# Tuning a nanobody against a bacterial DUF1540 protein

The surface this nanobody covers is mostly loops, along with a short piece of strand, and it mixes exposed hydrophobic side chains with acidic and basic ones. It belongs to a bacterial DUF1540 domain-containing protein. All structures and outcomes here come from computation, and no affinity has been measured.

Target: MKHIEIIMPQVKACTAQACGFNKDMGCHARAITVGDENNPGCDTFFAVPDISAHAKSVGRVSGVGACKVADCKFNDDYECMADEIIVGFNNTKASCQTYVHQ

Starting nanobody: EVQLVESGGGLVQPGGSLRLSCAASGRIDNVYLMGWYRQAPGKGRELVAGILSSNDGTGYADSVKGRFTISRDNAKNTLYLQMNSLRPEDTAVYYCAFIAPNYYNRYGRSQTYWGQGTLVTVSS

Backbone model:
């Protein structure tokens, strides 16, 4: 029997430390979605008052399950073709820093 | 090729301070993140402080927040880590890292450029 490995780009680092999935600049969601229409924001971001309550899975690194930002160079049919991404915080919004407008 | 050279490590007593520097030579276009990683004996390498190239936004590991400050001087092409109120658990080799695109990878792979590391020992 062949095993099919589903490979997602990893979130290498995320500076949006108000996010409930963030611990020590690591994302511990199972997977994130990037994009809100044409904005490369992290659609999985949610702010919590106490980040320690949500950062339980220290060994797991989140993948990028989907990317809605169709004008990104690395987007192929709503999938990210990069091997990893960086998510950064710009005032109130977490966004993919790996985004390149094509 | 880009070379990163760290300096400023050494032996310091608990409660002391050190300032690490990372001088970058060559050019790295479109750097995403500049950061300081550390590796204690028997542990993996961990990101302790990062600064975004896009807006200078910073992030810190919980264990160093409030004690360490990352900054950069673009004119000198230098990244800094000011370490205050040092503790024995901060003992590690500290690495400077720049994360940037690898334009030779058709799938948009990133490239991490590493320095050689500088040892910080916090001991009475």
């Amino acid at each position: 029997m062949k095993h099919i490995e589903i490979i997602m780009p990893q979130v290498k680092a995320c500076t949006a430390q108000a996010c409930g999935f963030n611990k020590d600049m690591g994302c511990h969601a199972r997977a994130i979605t990037v994009g809100d229409e044409n904005n490369p924001g992290c659609d999985t971001f949610f702010a919590v008052p106490d980040i320690s309550a949500h950062a339980k899975s220290v060994g797991r690194v989140s993948g990028v399950g989907a990317c809605k930002v169709a004008d990104c160079k690395f987007n192929d049919d709503y999938e990210c073709m990069a091997d990893e991404i960086i998510v950064g915080f710009n005032n109130t919004k977490a966004s993919c820093q790996t985004y390149v407008h094509q | 090729e880009v070379q990163l050279v760290e300096s400023g490590g050494g032996l310091v007593q608990p409660g002391g301070s050190l300032r690490l520097s990372c001088a970058a030579s060559g050019r790295i276009d479109n750097v995403y993140l500049m950061g300081w990683y550390r590796q204690a004996p028997g542990k993996g390498r961990e990101l302790v402080a990062g600064i975004l190239s896009s807006n200078d936004g910073t992030g810190y590991a919980d264990s160093v927040k409030g004690r360490f400050t990352i900054s950069r001087d673009n004119a000198k092409n230098t990244l800094y880590l000011q370490m205050n109120s040092l503790r024995p658990e901060d003992t590690a080799v500290y690495y400077c890292a720049f994360i940037a695109p690898n334009y030779y990878n058709r799938y948009g792979r990133s490239q991490t450029y590493w320095g050689q590391g500088t040892l910080v020992t916090v001991s009475s």

Numbering runs sequentially along each chain, with no antibody scheme. At the start, the binder's CDR1 rests on target I86, Q97 and T98, and CDR2 meets T15, G88, F89 and Q97. CDR3 runs along target M81 to E84 and reaches K12 and I86, while the framework covers Q17 and K23 to M25.

Each variant is built on and compared with the best design so far, called the template. Mutations always refer to the binder.

## 1. Y104D/G108A/T112D

Can I order Y104D/G108A/T112D without worrying about losing binding?

Result: Yes, predicted binding holds about steady, and the template stays.

Binder G108 only grazes the target, whereas alanine nestles against target F74 and A82 and makes a backbone hydrogen bond with D83. Binder Y103 also gains contact with F74. D112 forms a salt bridge with target K12 but sits near the like-charged E84, which may offset the gain. Position 104 makes no lasting contact either way.

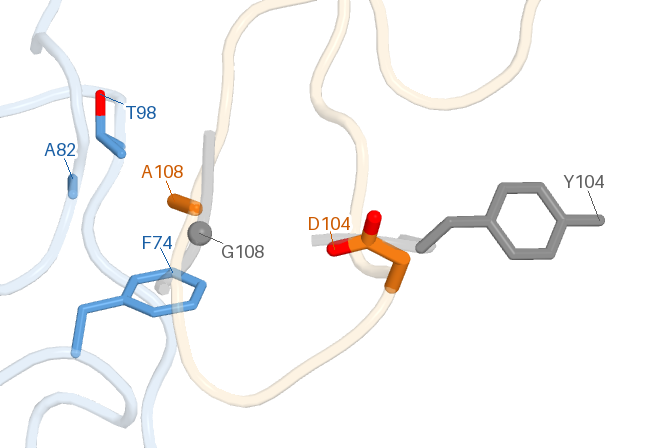
G108A and Y104D with target F74, A82 and T98, showing old side chains in gray, new ones in orange and target residues in blue. In every panel, a dashed line is a polar contact in that particular model; a bond that most other predictions lack is treated as absent in the text.

## 2. G50N/G59A/S110A

Does G50N/G59A/S110A represent an improvement in binding?

Result: No, it is a large predicted regression.

The variant has no reliable placement, so only the old contacts offer clues. Binder S110 hydrogen-bonds to target E84, which an alanine side chain cannot do. Both CDR2 glycines skim target M25 and may leave little room for side chains.

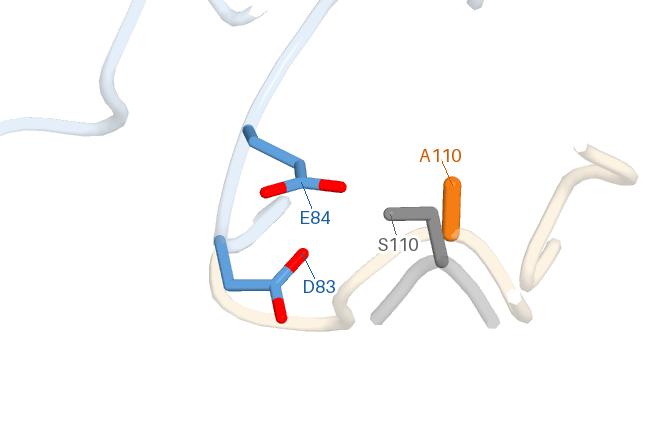
S110A with target D83 and E84, the variant overlaid on the template's pose.

## 3. Y32W/L52F/S54D

Is binding better after Y32W/L52F/S54D, or not?

Result: Not better. It is predicted to be far worse.

Binder Y32 lies against target I86, Q97 and T98, L52 against T15 and G88, and S54 hydrogen-bonds to Q97. Larger rings and a new charge could crowd this patch, but the binding mode becomes too uncertain to tell.

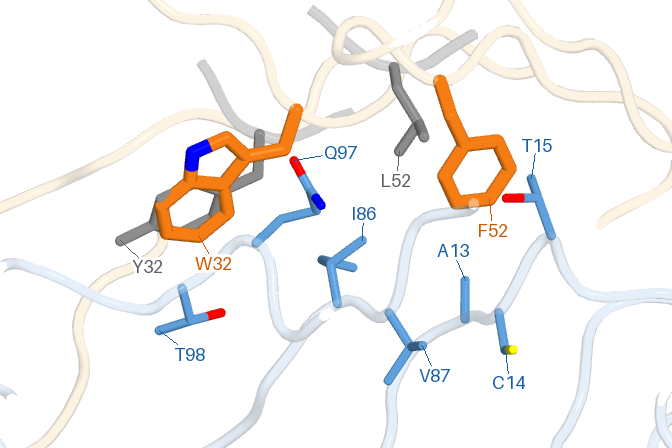
L52F and Y32W with target T15, I86, Q97 and T98.

## 4. L52T/G59R/G108V

Would L52T/G59R/G108V help or hurt the interaction?

Result: Hurt, and badly, according to the prediction.

No dependable pose emerges. Threonine is shorter and more polar than the leucine touching target T15 and G88. Meanwhile, arginine and branched valine replace glycines lying close to the target surface, so lost packing and crowding are both plausible.

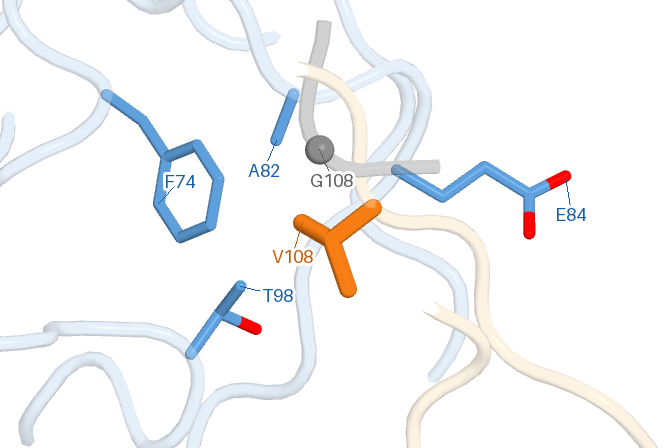
G108V with target F74, A82, E84 and T98.

## 5. Y32F/I99F/S110Y

Does Y32F/I99F/S110Y reduce binding?

Result: Yes, predicted binding falls sharply.

Y32F removes only a hydroxyl. The other mutations put rings where binder I99 meets target K12 and I86 and where the small S110 bonds to E84. They look more disruptive, though no trustworthy structure confirms it.

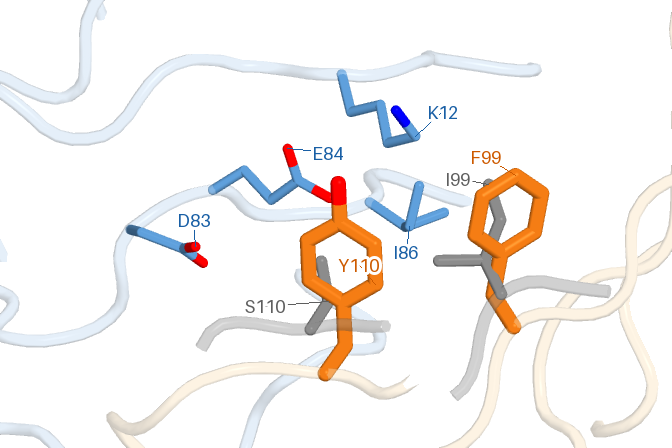
S110Y and I99F with target K12, D83, E84 and I86, the variant overlaid on the template's pose.

## 6. Y32L/L52W/S110G

Is Y32L/L52W/S110G safe to order without losing binding?

Result: No, binding is expected to drop steeply.

The variant finds no clear pose. It gives up the ring on target I86 and the hydroxyl that bonds to E84, and adds a bulky indole beside T15 and G88. Any of these could matter.

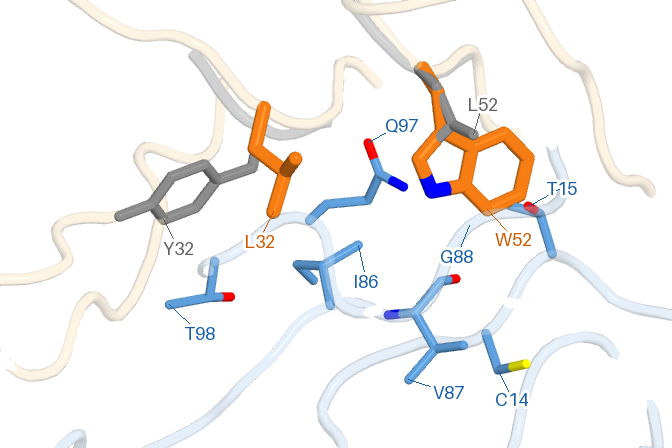
L52W and Y32L with target T15, I86, G88 and Q97, the variant overlaid on the template's pose.

## 7. L52V/G59S/Y107H

Is L52V/G59S/Y107H an improvement?

Result: No, the model shows a major regression.

Even these modest swaps leave the placement unresolved. Valine may fall short of leucine's reach toward target G88, serine adds bulk near Q17 and M25, and histidine offers M81 less hydrophobic surface than tyrosine.

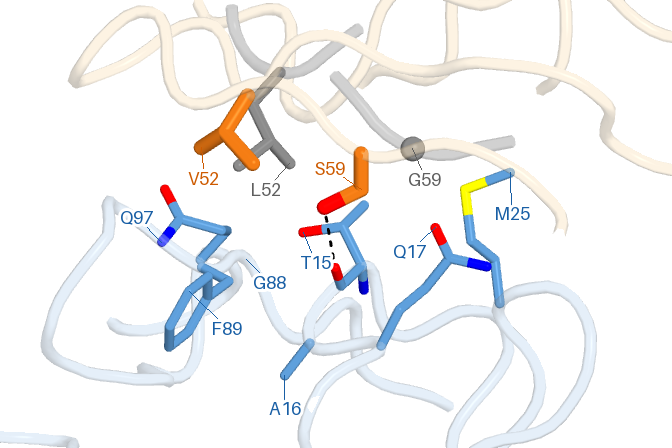
L52V and G59S with target T15, Q17, M25 and G88.

## 8. Y32R/L52Y/G108F

Does Y32R/L52Y/G108F leave binding better, or not?

Result: Not better. Predicted binding is much worse.

Arginine replaces the ring on target I86, while new rings arrive near G88 and F74. Without a credible pose, their effects cannot be separated. Still, replacing binder L52 is a recurring feature of the losses so far.

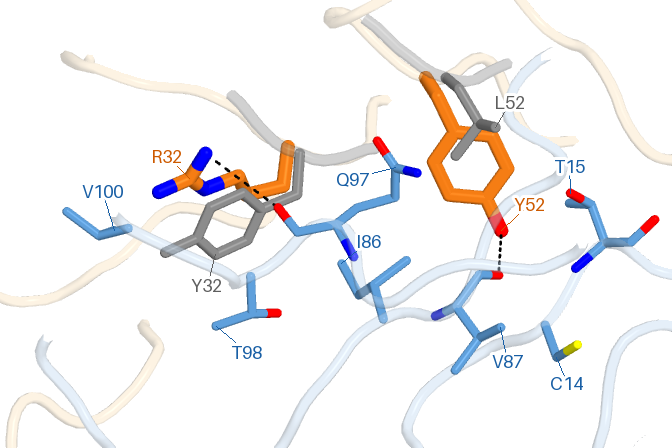
L52Y and Y32R with target T15, I86, Q97 and T98.

## 9. I99Y/S110N/T112W

Will I99Y/S110N/T112W help or hurt?

Result: Hurt, by a wide predicted margin.

All three CDR3 side chains grow, around target K12, E84 and I86. Overfilling this area is a reasonable guess, but the variant cannot be placed with any certainty.

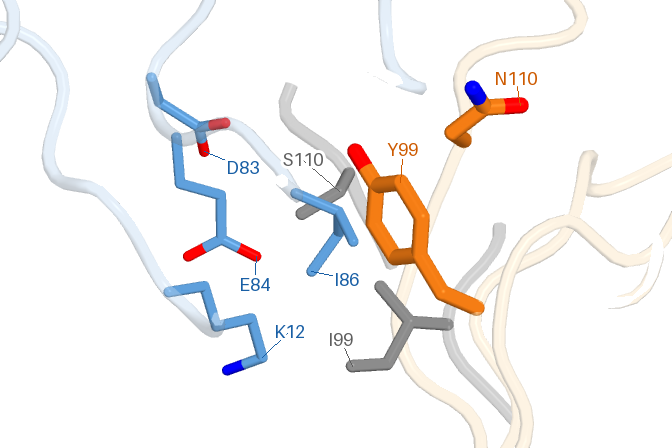
I99Y and S110N with target K12, D83, E84 and I86, the variant overlaid on the template's pose.

## 10. V31T/G57N/N105G

Does V31T/G57N/N105G weaken binding?

Result: No, it increases predicted binding, and this variant becomes the template.

None of the original residues holds a steady contact, so there is little to lose. Binder N57 now leans on target F89, and its amide hydrogen-bonds to N91. T31 stays clear of the target, G105 brushes K73, and binder G108 gains a backbone hydrogen bond with target D83. N57 is the most visible explanation, though it is not tested alone.

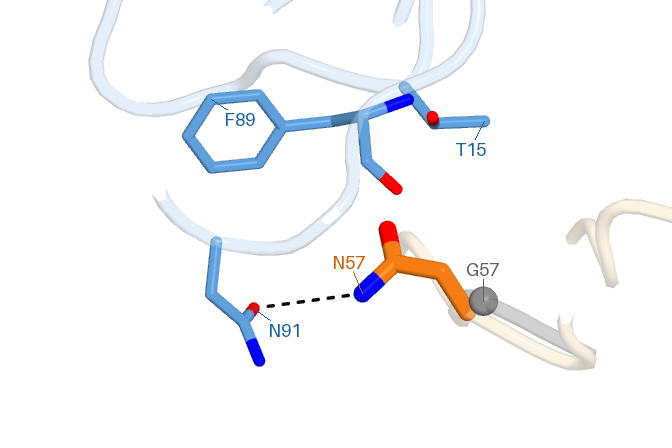
G57N with target T15, F89 and N91.

## 11. Y32E/L52S/S110K

Can I order Y32E/L52S/S110K and expect to keep binding?

Result: No, a severe drop is predicted.

The pose becomes indeterminate. Glutamate brings charge beside the hydrophobic target I86, and serine removes most of the side chain touching G88. Lysine might seem suited to target D83 and E84, but it probably cannot reproduce serine's short-range fit.

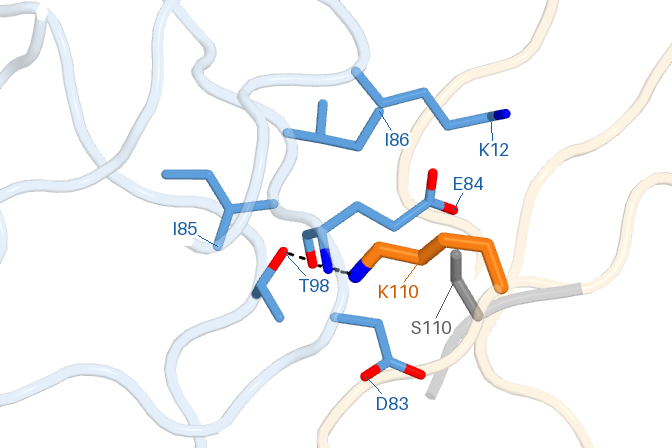
S110K with target K12, D83, E84 and I86.

## 12. Y32H/G59N/S110T

Does Y32H/G59N/S110T improve on the template?

Result: No, it is a substantial predicted regression.

Binder H32 keeps target I86 and T98 but loses Q97. N59 presses against T15 and M25. T110 bonds to D83 and the backbone of E84, but lacks serine's packing against E84. Elsewhere, binder R106 gains a salt bridge with target D76, while binder L33 and N57 lose I86 and F89, respectively. The new contacts apparently fail to repay the lost packing.

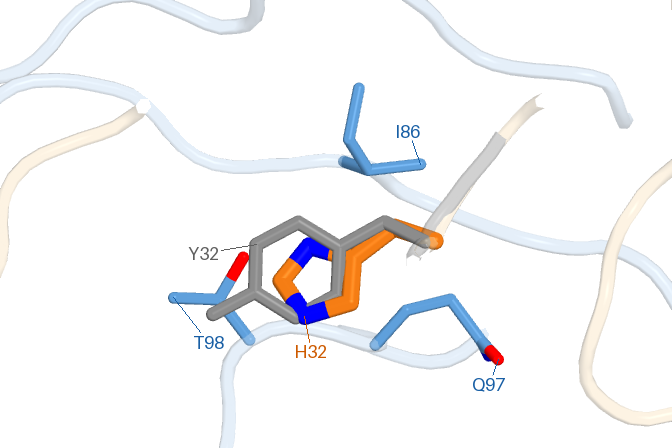
Y32H with target I86, Q97 and T98.

## 13. N57D/Y107R/G108L

Is binding any better with N57D/Y107R/G108L?

Result: No, it is predicted to be worse.

Binder D57 loses the hydrogen bond to target N91 and only skims F89, perhaps because a charge suits that aromatic neighbor poorly. R107 trades packing on target M81 for a salt bridge with D83. L108 reaches F74, A82 and T98 and keeps its backbone bond, but binder L33 loses target I86. The decline is consistent with N57 being useful, without proving it.

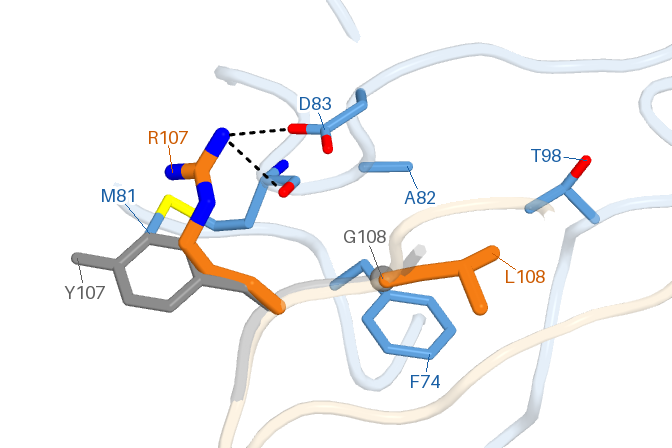
G108L and Y107R with target F74, M81, A82, D83 and T98.

## 14. R106Q/Y107I/R109S

Would R106Q/Y107I/R109S help or hurt?

Result: Neither, really. Predicted binding is about the same, and the template stays.

Binder Q106 loses arginine's glancing contacts, I107 leaves target M81 and merely brushes K73 and F74, and S109 hardly reaches D83. With so little consequence, these side chains appear to contribute little in this template.

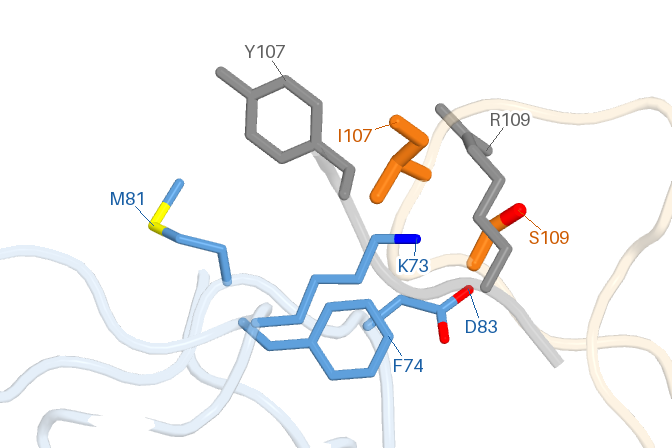
R109S and Y107I with target K73, F74, M81 and D83.

## 15. L52D/R106F/S110G

Does L52D/R106F/S110G reduce binding?

Result: Yes, the predicted reduction is large.

No convincing pose remains. Aspartate puts a charge where leucine meets target G88, and glycine removes the hydroxyl bonding to E84. These seem likelier causes than replacing binder R106, which only grazes the target.

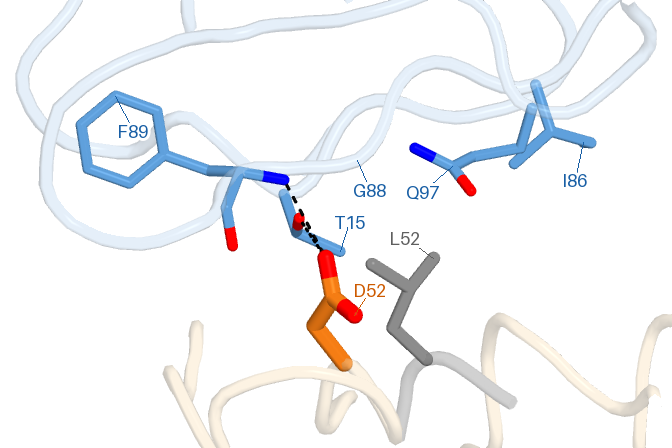
L52D with target T15, I86, G88 and F89.

## 16. Y32R/P101F/G108A

Can I order Y32R/P101F/G108A without risking binding?

Result: Yes, predicted binding improves greatly, and this variant becomes the template.

Binder P101 has no steady contact, but phenylalanine spreads across target E84, I85, I86 and T98. R32 gives up T98, keeps I86 and Q97, and hydrogen-bonds to the Q97 backbone, a pairing that suits arginine's long stem and polar tip. A108 sits against F74 and A82 and adds a backbone bond with M81 to the one with D83. Binder N57 also gains a hydrogen bond to target T15.

F101 plausibly contributes much, though no variant isolates it. Y32R also appears in variant 8, so that loss may owe more to L52Y or G108F.

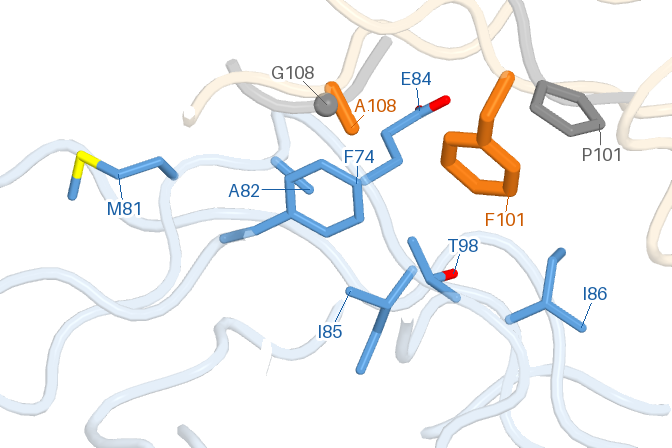
G108A and P101F with target F74, M81, A82, E84, I85, I86 and T98.

## What this target wants

The best design is variant 16, which carries V31T/Y32R/G57N/P101F/N105G/G108A relative to the start. Its modelled interface is confident, and its predicted binding is far better.

Final nanobody: EVQLVESGGGLVQPGGSLRLSCAASGRIDNTRLMGWYRQAPGKGRELVAGILSSNDNTGYADSVKGRFTISRDNAKNTLYLQMNSLRPEDTAVYYCAFIAFNYYGRYARSQTYWGQGTLVTVSS

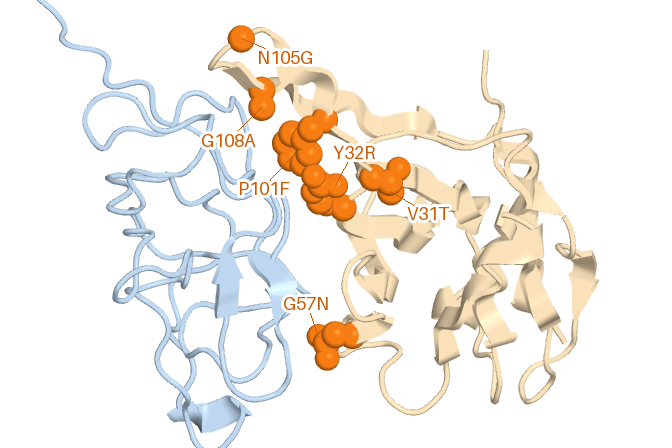
The final complex, with the target pale blue, the binder pale orange and side chains that differ from the start as orange spheres.

The predictions favor hydrophobic cover around target I86, supplied by binder L33, I99, F101 and the stem of R32. In CDR3, they favor a small alanine at 108, whose backbone pairs with target M81 and D83, and serine at 110 to hydrogen-bond with D83 and E84.

In CDR2, they favor leucine at 52 against target T15, G88 and Q97, and a neutral amide at 57 beside F89. Binder S54 and N55 add hydrogen bonds to target Q97 and F89. The framework contacts from binder L47, Y60, A61 and D62 persist but are never varied.

The predictions argue against replacing binder L52, G59 or S110, or putting an aromatic ring at 99. Every variant that does so fares far worse, though always alongside other mutations. Side chains larger than alanine at 108 also appear only in losing variants, and new salt bridges never accompany a gain. Both predicted improvements keep the core and add contacts from positions that previously had no steady ones.